Scientist: What stands out on this target is a tryptophan on a helix, with leucines on one side and an arginine close by. The target is a Peptidase M41 domain-containing protein from Actinomycetes, and the binder is a 91-residue miniprotein.
Target sequence: MTDRIRACAEHEAGHAVVARALGYHVHTIHVGQDGSGYTAWDYSRAPHDHRAAITAAGDVAARTLGTTPYLDLACDDLARFEADHGLEALWSANRLAERLLTLHKTAVFRLASRLTEHRTLTFP
Starting binder sequence: MKRKAFVVPLGNNGVLYAIISDGILKIYIEVSSKFTDEDLEKIFKLINEYNPDPPIKTLKDLRRALYRANMRYDEIYPDGGILFELKIKER

Predicted starting complex, target first:
Amino acid sequence: MTDRIRACAEHEAGHAVVARALGYHVHTIHVGQDGSGYTAWDYSRAPHDHRAAITAAGDVAARTLGTTPYLDLACDDLARFEADHGLEALWSANRLAERLLTLHKTAVFRLASRLTEHRTLTFP
Amino acid sequence: MKRKAFVVPLGNNGVLYAIISDGILKIYIEVSSKFTDEDLEKIFKLINEYNPDPPIKTLKDLRRALYRANMRYDEIYPDGGILFELKIKER
């Protein structure tokens, strides 16, 4: 059964999985009932191309793994992406995110299941 | 001023991303195949909600806007995204 919580969880798991695949620690993942969600990772340590791919990864996960997009978060991520990188960076960011998400598809769904159940995950 | 972002899925063919800021509608489109009539309706509906100048009323208008964007933004990648800007009419 698809619902808003699961869709949000898959979106945030997309960010987290791509961040980990690129070698960054993910500190917290949160899925809120108010439609909010976030993935906290070591943003300041990443070069721009990694930041762009990780930011794009939420919407890319929804579109490439066959889940329904969670458009509120996708819109928020897009606004941040434009401000930080410009829309001209989208093609390269989407391709890197898509490659890593395809490679780690099972990890996305497993993490999304944990997030759907627990809403907040923290990692020391 | 304020920035608004929109994500419009284009079925199995791709996605449209749009940003509205400072009287400009910035549009990025990724598609894997030709636009369907349904995709074009979604694109036209979004664009025309913001009264672009010039208006985008027909497929010819859209093709002209895309052609101008390609000539202006030489970073459009093969098999990839289309990035263009439209002025928003009426204030």

Colleague: That tryptophan is the target's Trp91, and the arginine is Arg95. The binder lays four strands across this site. Every pose and every change in binding we discuss is a model's prediction; nobody has observed any of it in an experiment.

Scientist: The starting binder is the current lead, then. The first design puts lysine in place of Arg3, serine in place of Lys26 and glutamate in place of Tyr28. What do these mutations do to binding?

Colleague: In the lead, Arg3, in a loop, and Lys26, on strand 3, both form salt bridges with the target's Glu82, while Tyr28, also on strand 3, rests against Leu90. The mutations are predicted to weaken binding greatly, so the lead stays. The model finds no pose it trusts, so there are no new contacts to read. One likely factor is that serine cannot supply the positive charge Lys26 offers Glu82.

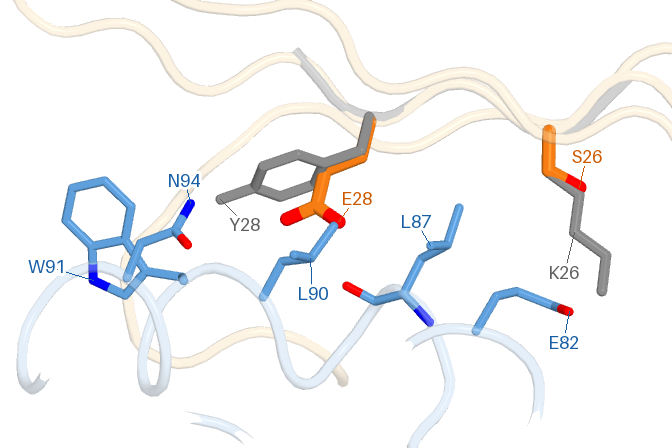
Serine in place of Lys26 and glutamate in place of Tyr28, laid onto the earlier pose, near the target's Glu82, Leu87 and Leu90; old side chains are gray, new ones orange and target residues blue. The close-ups each come from a single predicted structure, whose polar contacts are dashed; the discussion ignores those that don't recur across predictions.

Scientist: Next, valine in place of Arg3 and proline in place of Tyr17. Do they leave binding unchanged?

Colleague: Arg3 has its Glu82 salt bridge. Tyr17, on strand 2, hydrogen-bonds to the target's Asp59 and Arg63 and packs against Leu78 and Leu90. No, predicted binding goes down, and by a lot. The interface can't be placed reliably. Proline generally fits poorly within a strand, which may be part of the trouble.

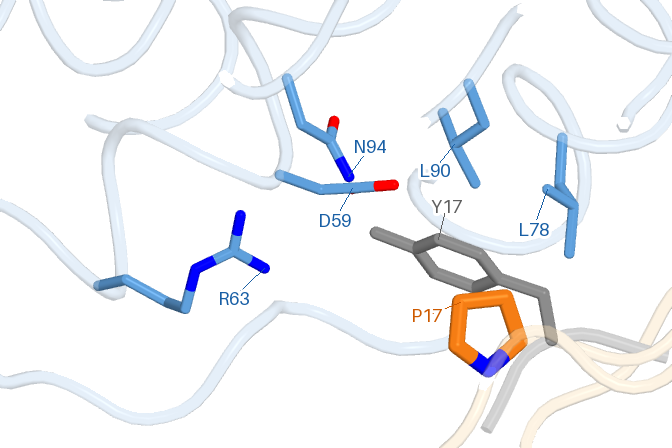
Proline in place of Tyr17, near the target's Asp59, Arg63, Leu78 and Leu90.

Scientist: The third design has glutamate in place of Tyr17, leucine in place of Glu30 and lysine in place of Tyr77. Assuming it were built, would it beat the current lead?

Colleague: Besides Tyr17's contacts, this changes Glu30 on strand 3, which packs on Trp91, hydrogen-bonds to Asn94 and forms a salt bridge with Arg95. Tyr77, in a loop, only grazes Glu88 and Trp91. Probably not; it is expected to fall far short. No dependable pose emerges. Leucine has no charge to pair with Arg95, a plausible contributor among three mutations.

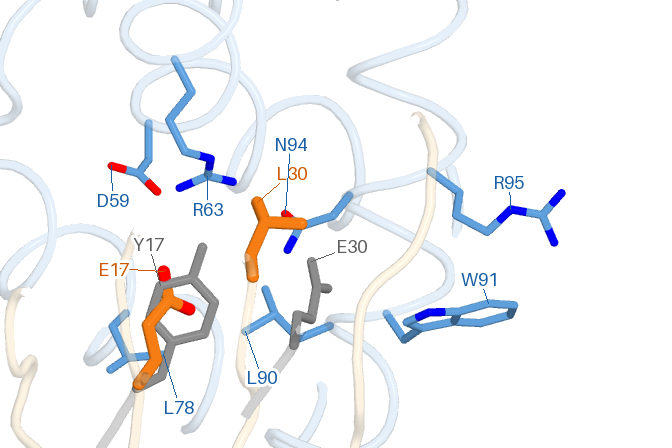
Glutamate in place of Tyr17 and leucine in place of Glu30, near the target's Asp59, Arg63, Trp91, Asn94 and Arg95.

Scientist: Now aspartate in place of Val15, leucine in place of Ile19 and tyrosine in place of Glu30. Choose one label: beneficial, detrimental or neutral.

Colleague: Val15 and Ile19 are both on strand 2. Val15 packs on Arg63, and Ile19 on Leu78, Glu82 and Leu87; Glu30 holds Trp91, Asn94 and Arg95. Detrimental, by a wide predicted margin. Again the modelled complex is too uncertain to read. Tyrosine keeps an aromatic surface for Trp91 but loses the negative charge facing Arg95, which may matter here.

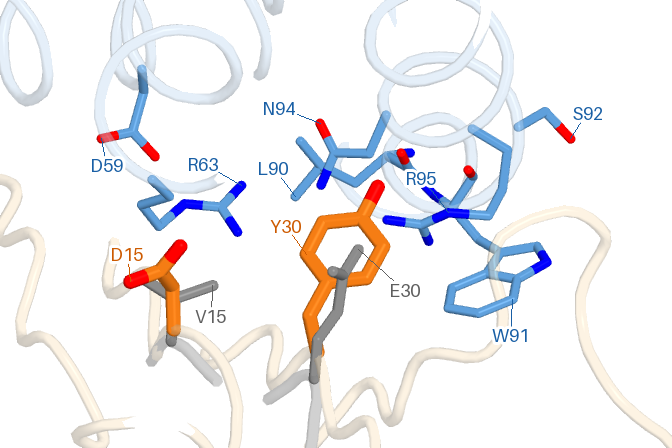
Aspartate in place of Val15 and tyrosine in place of Glu30, laid onto the earlier pose, near the target's Arg63, Trp91, Asn94 and Arg95.

Scientist: Say what alanine in place of Arg3, leucine in place of Tyr17 and phenylalanine in place of Tyr28 do to the interaction.

Colleague: The old residues give the Glu82 salt bridge, the Asp59 and Arg63 hydrogen bonds with their leucine packing, and the contact with Leu90. The mutations are predicted to loosen the interaction badly, and the model can't settle how the partners meet. Leucine can still be greasy at position 17, but it can't make a side-chain hydrogen bond, a likely cost.

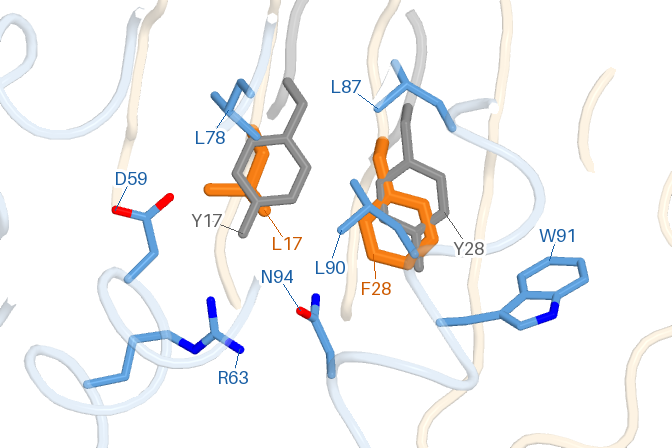
Leucine in place of Tyr17 and phenylalanine in place of Tyr28, near the target's Asp59, Arg63, Leu78, Leu87 and Leu90.

Scientist: What do glutamate in place of Ala5 and proline in place of Lys26 do to binding?

Colleague: Ala5, on strand 1, nestles against Leu78 and Ala79, and Lys26 pairs with Glu82. Predicted binding weakens greatly, with no trustworthy arrangement to inspect. Glutamate probably sets a charge against a nonpolar patch, though the proline could be equally to blame.

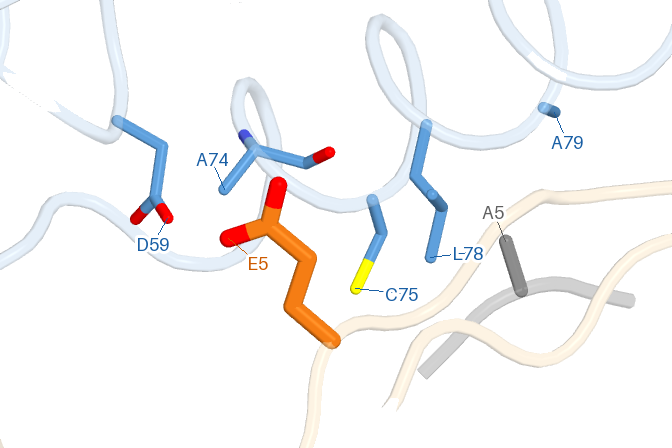
Glutamate in place of Ala5, laid onto the earlier pose, near the target's Cys75, Leu78 and Ala79.

Scientist: Here is a pair: lysine in place of Arg3 and phenylalanine in place of Tyr28. Do they leave binding unchanged?

Colleague: Arg3 makes the Glu82 salt bridge and Tyr28 packs on Leu90. No, predicted binding goes up. This becomes the current lead, carrying Lys3 and Phe28. Lys3 has no lasting contact, so the old salt bridge appears dispensable here. Phe28 packs on both Leu87 and Leu90, and Pro9 now meets Tyr70. A ring without the hydroxyl probably suits those leucines, though the two mutations aren't separated.

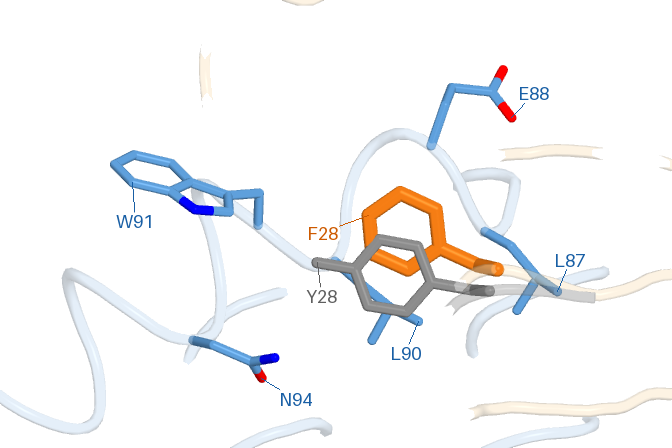
Phenylalanine in place of Tyr28, near the target's Leu87, Leu90 and Trp91.

Scientist: From that lead, isoleucine in place of Val7, valine in place of Ile19 and glutamate in place of Phe84. If built, would this variant beat it?

Colleague: Val7, on strand 1, packs on Asp59, and its backbone hydrogen-bonds to Asp72. Ile19 covers Leu78, Glu82 and Leu87; Phe84, on strand 4, has no steady contact. Probably not; it is predicted to fall short. Ile7 shifts to Ala74 and Leu78, Val19 loses Leu87, and Pro9 loses Tyr70. Glu84 still touches nothing. The extra bulk at position 7 may disturb the strand's fit, but the drop can't be pinned on one mutation.

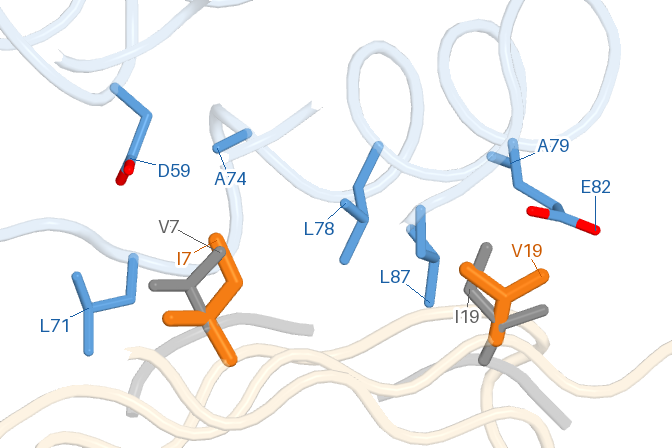
Isoleucine in place of Val7 and valine in place of Ile19, near the target's Asp59, Ala74, Leu78, Glu82 and Leu87.

Scientist: Now arginine in place of Lys3 and valine in place of Phe28. Beneficial, detrimental or neutral?

Colleague: Lys3 has no steady contact, and Phe28 packs on Leu87 and Leu90. Detrimental, the model predicts. Arg3 makes only faint contact with Glu82 and Ala83, and Val28 still reaches both leucines. The binder's Glu85 now sits near the target's Glu88, like charge against like. Valine's smaller, nonaromatic surface may also cover the leucines less well.

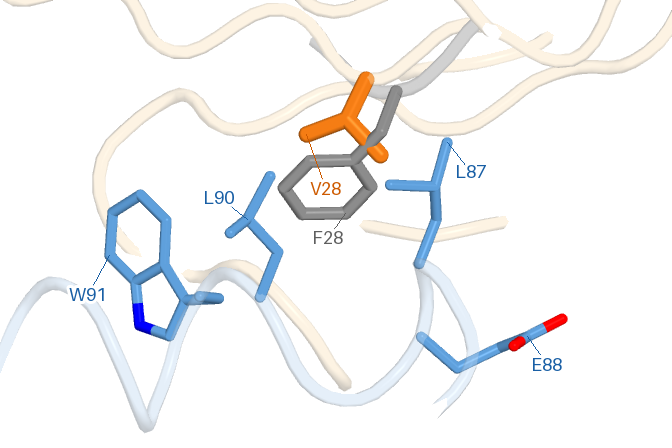
Valine in place of Phe28, near the target's Leu87, Leu90 and Trp91.

Scientist: Say what tryptophan in place of Phe6, glutamine in place of Ile19 and glutamate in place of Asp79 do to the interaction.

Colleague: Phe6, on strand 1, lightly brushes Asp72 and Leu78. Ile19 packs on Leu78, Glu82 and Leu87. Asp79, in a loop, packs on Trp91 and hydrogen-bonds to it through its backbone. The interaction is predicted to loosen severely, leaving no reliable pose. Glutamine's polar group is probably a poor match for the two leucines.

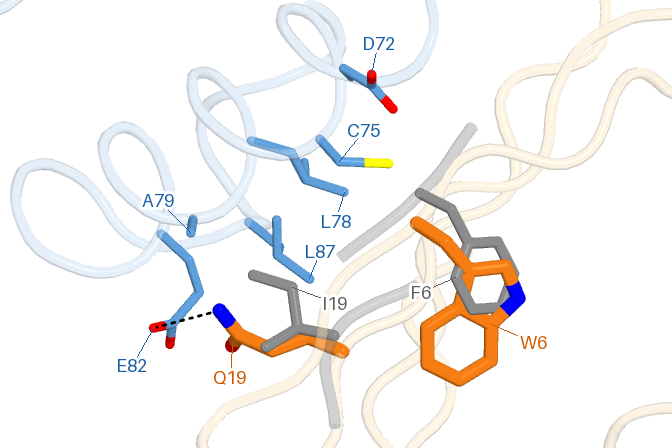
Tryptophan in place of Phe6 and glutamine in place of Ile19, near the target's Asp72, Leu78, Glu82 and Leu87.

Scientist: What do tryptophan in place of Val7 and valine in place of Phe28 do to binding?

Colleague: Val7 has Asp59 and the backbone bond to Asp72; Phe28 has Leu87 and Leu90. Predicted binding weakens. Trp7 spreads over Asp59, Ala62 and Arg63, but the Asp72 bond and the Pro9 contact with Tyr70 disappear. Val28 keeps its leucines, Lys3 gains Ala79 and Leu83 gains Glu88. More contacts don't rescue it; tryptophan may simply be too large for this spot.

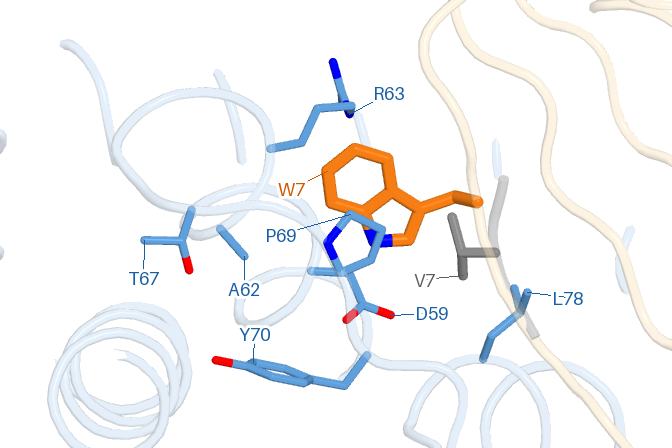
Tryptophan in place of Val7, near the target's Asp59, Ala62, Arg63 and Tyr70.

Scientist: Glutamine in place of Ala18, lysine in place of Ile19 and phenylalanine in place of Leu83: do they leave binding unchanged?

Colleague: Ala18, on strand 2, just reaches Leu78. Ile19 has its usual three partners, and Leu83, on strand 4, lightly meets Leu87 and Glu88. No, predicted binding drops sharply, and the pose is unresolved. Lysine could attract Glu82, yet its charge probably sits badly against Leu78 and Leu87.

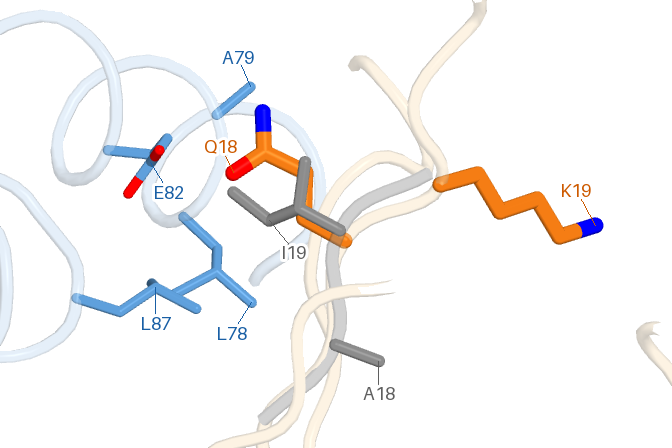
Lysine in place of Ile19 and glutamine in place of Ala18, laid onto the earlier pose, near the target's Leu78, Glu82 and Leu87.

Scientist: Threonine in place of Lys4, leucine in place of Val7 and leucine in place of Tyr73. Would that variant, if built, beat the current lead?

Colleague: Only Val7 has steady contacts, with Asp59 and, through its backbone, Asp72. Lys4 is on strand 1 and Tyr73 on helix 2. Probably not; the prediction puts it far behind. Leu7 keeps Asp59 but loses the Asp72 bond, and Pro9 loses Tyr70. Thr4 and Leu73 touch nothing. These modest losses don't explain so large a drop.

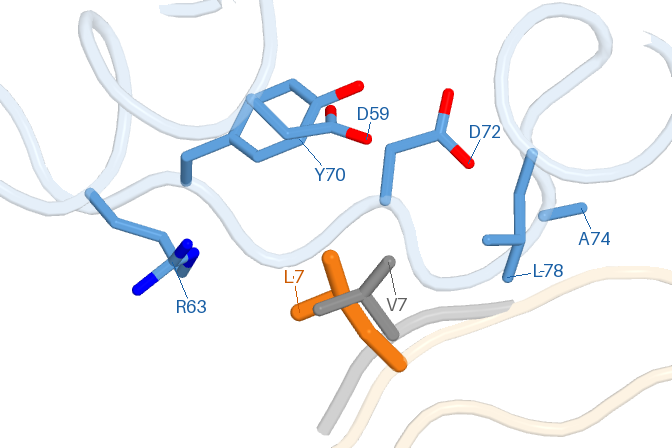
Leucine in place of Val7, near the target's Asp59, Tyr70, Asp72 and Leu78.

Scientist: Valine in place of Ile19, lysine in place of Asp74 and histidine in place of Tyr77. Choose a label.

Colleague: Ile19 packs on Leu78, Glu82 and Leu87; Asp74, on helix 2, and Tyr77 have no steady contact in this lead. Beneficial, by prediction, so all three mutations join Lys3 and Phe28 in the current lead. Val19 keeps all three partners, Lys74 touches nothing and His77 skims Glu88. Lys26 gains a salt bridge with Glu88, and Leu83 packs there too. That added charge pairing may help, but which mutation brings it about is unclear.

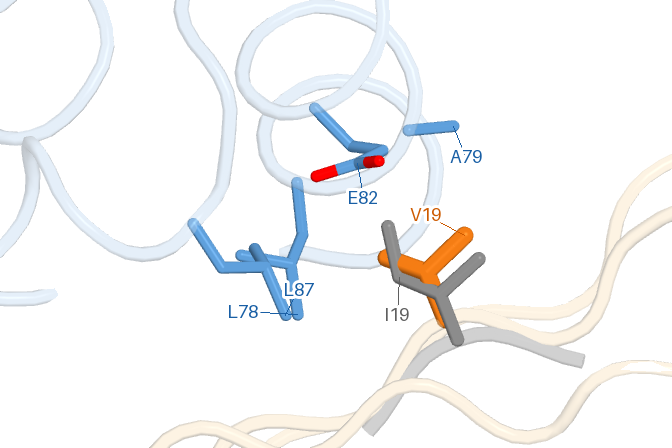
Valine in place of Ile19, near the target's Leu78, Glu82 and Leu87.

Scientist: Say what phenylalanine in place of Val19, tryptophan in place of Phe28 and lysine in place of Leu83 do to the interaction.

Colleague: Val19 covers Leu78, Glu82 and Leu87, Phe28 covers Leu87 and Leu90, and Leu83 packs on Glu88. The interaction is predicted to loosen drastically, with no believable pose. Lysine might be expected to like Glu88, so the two bulkier aromatics are plausible culprits, perhaps crowding the leucines.

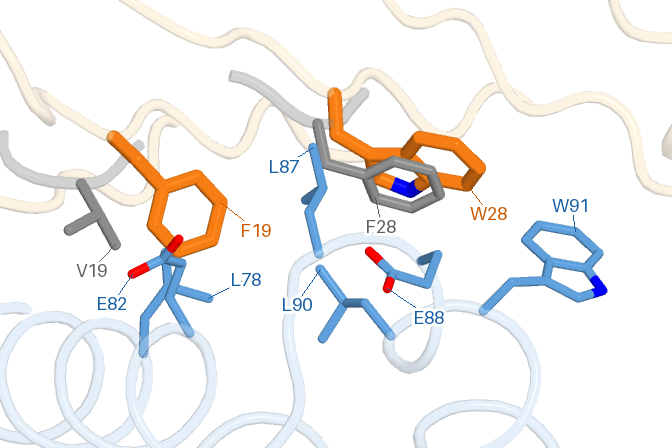
Phenylalanine in place of Val19 and tryptophan in place of Phe28, near the target's Leu78, Leu87, Leu90 and Trp91.

Scientist: What do aspartate in place of Glu30 and glycine in place of Ile76 do to binding?

Colleague: Glu30 packs on Trp91 and Asn94, hydrogen-bonds to Asn94 and pairs with Arg95; Ile76, on helix 2, has no steady contact. Predicted binding weakens. Asp30 keeps the Trp91 packing, the hydrogen bond and the salt bridge, but no longer packs on Asn94. Phe28 gains Trp91, while Lys26 loses its packing on Glu82 and Leu87 and its salt bridge with Glu88. Aspartate has the right charge but is shorter, which may be why the fit suffers.

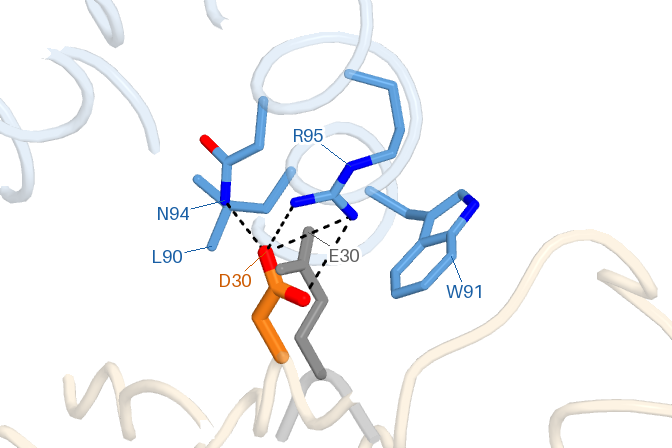
Aspartate in place of Glu30, near the target's Trp91, Asn94 and Arg95.

Scientist: And arginine in place of Ser32 with glycine in place of Ala69: is binding unchanged?

Colleague: Neither Ser32, in a loop, nor Ala69, on helix 2, has a steady contact. No, predicted binding goes down steeply. Arg32 gains a salt bridge with Glu98 but sits near Arg63 and Arg95, and that repulsion probably hurts. Gly69 touches nothing. Phe28 and His77 gain Trp91 and Ile76 gains Glu88, while Asp79 loses its packing on Trp91.

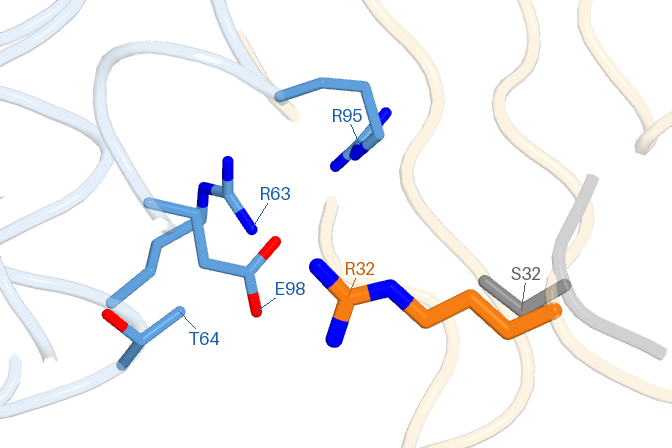
Arginine in place of Ser32, near the target's Arg63, Arg95 and Glu98.

Scientist: So which design ends up best?

Colleague: The one with Lys3, Val19, Phe28, Lys74 and His77. It is predicted to bind far better than the starting binder, with a confidently modelled interface.
Final binder sequence: MKKKAFVVPLGNNGVLYAVISDGILKIFIEVSSKFTDEDLEKIFKLINEYNPDPPIKTLKDLRRALYRANMRYKEIHPDGGILFELKIKER

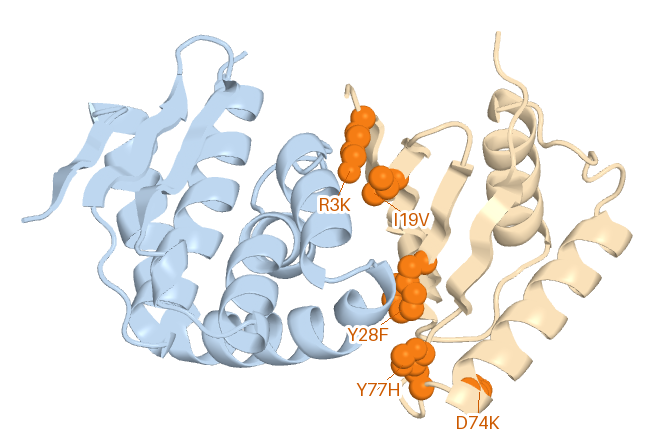
The whole final complex, with the target pale blue, the binder pale orange and the side chains that differ from the start shown as orange spheres.

Scientist: What does this target want from a binder?

Colleague: The predictions favor matching a greasy strip flanked by charge. Against Leu78, Leu87 and Leu90, they favor a compact aliphatic at position 19, with valine in the best design, and phenylalanine at 28. Polar, charged or bulkier aromatic replacements at 19 all appear in designs that fall far behind. At 28, valine keeps the contacts but appears only in weaker designs.

Scientist: And the charged and polar positions?

Colleague: Keep Glu30 for Trp91, Asn94 and Arg95; even aspartate comes with a loss. Keep Lys26 facing Glu82 and Glu88. Tyr17 combines hydrogen bonding with leucine packing, and no design that replaces it holds up. Small Ala5 and Val7 also look worth keeping, whereas Arg3 can become lysine. Avoid placing a positive charge near Arg63 and Arg95, or a charged side chain against the leucines. Most of these mutations are tested in company, so each lesson is a lean, not a proof.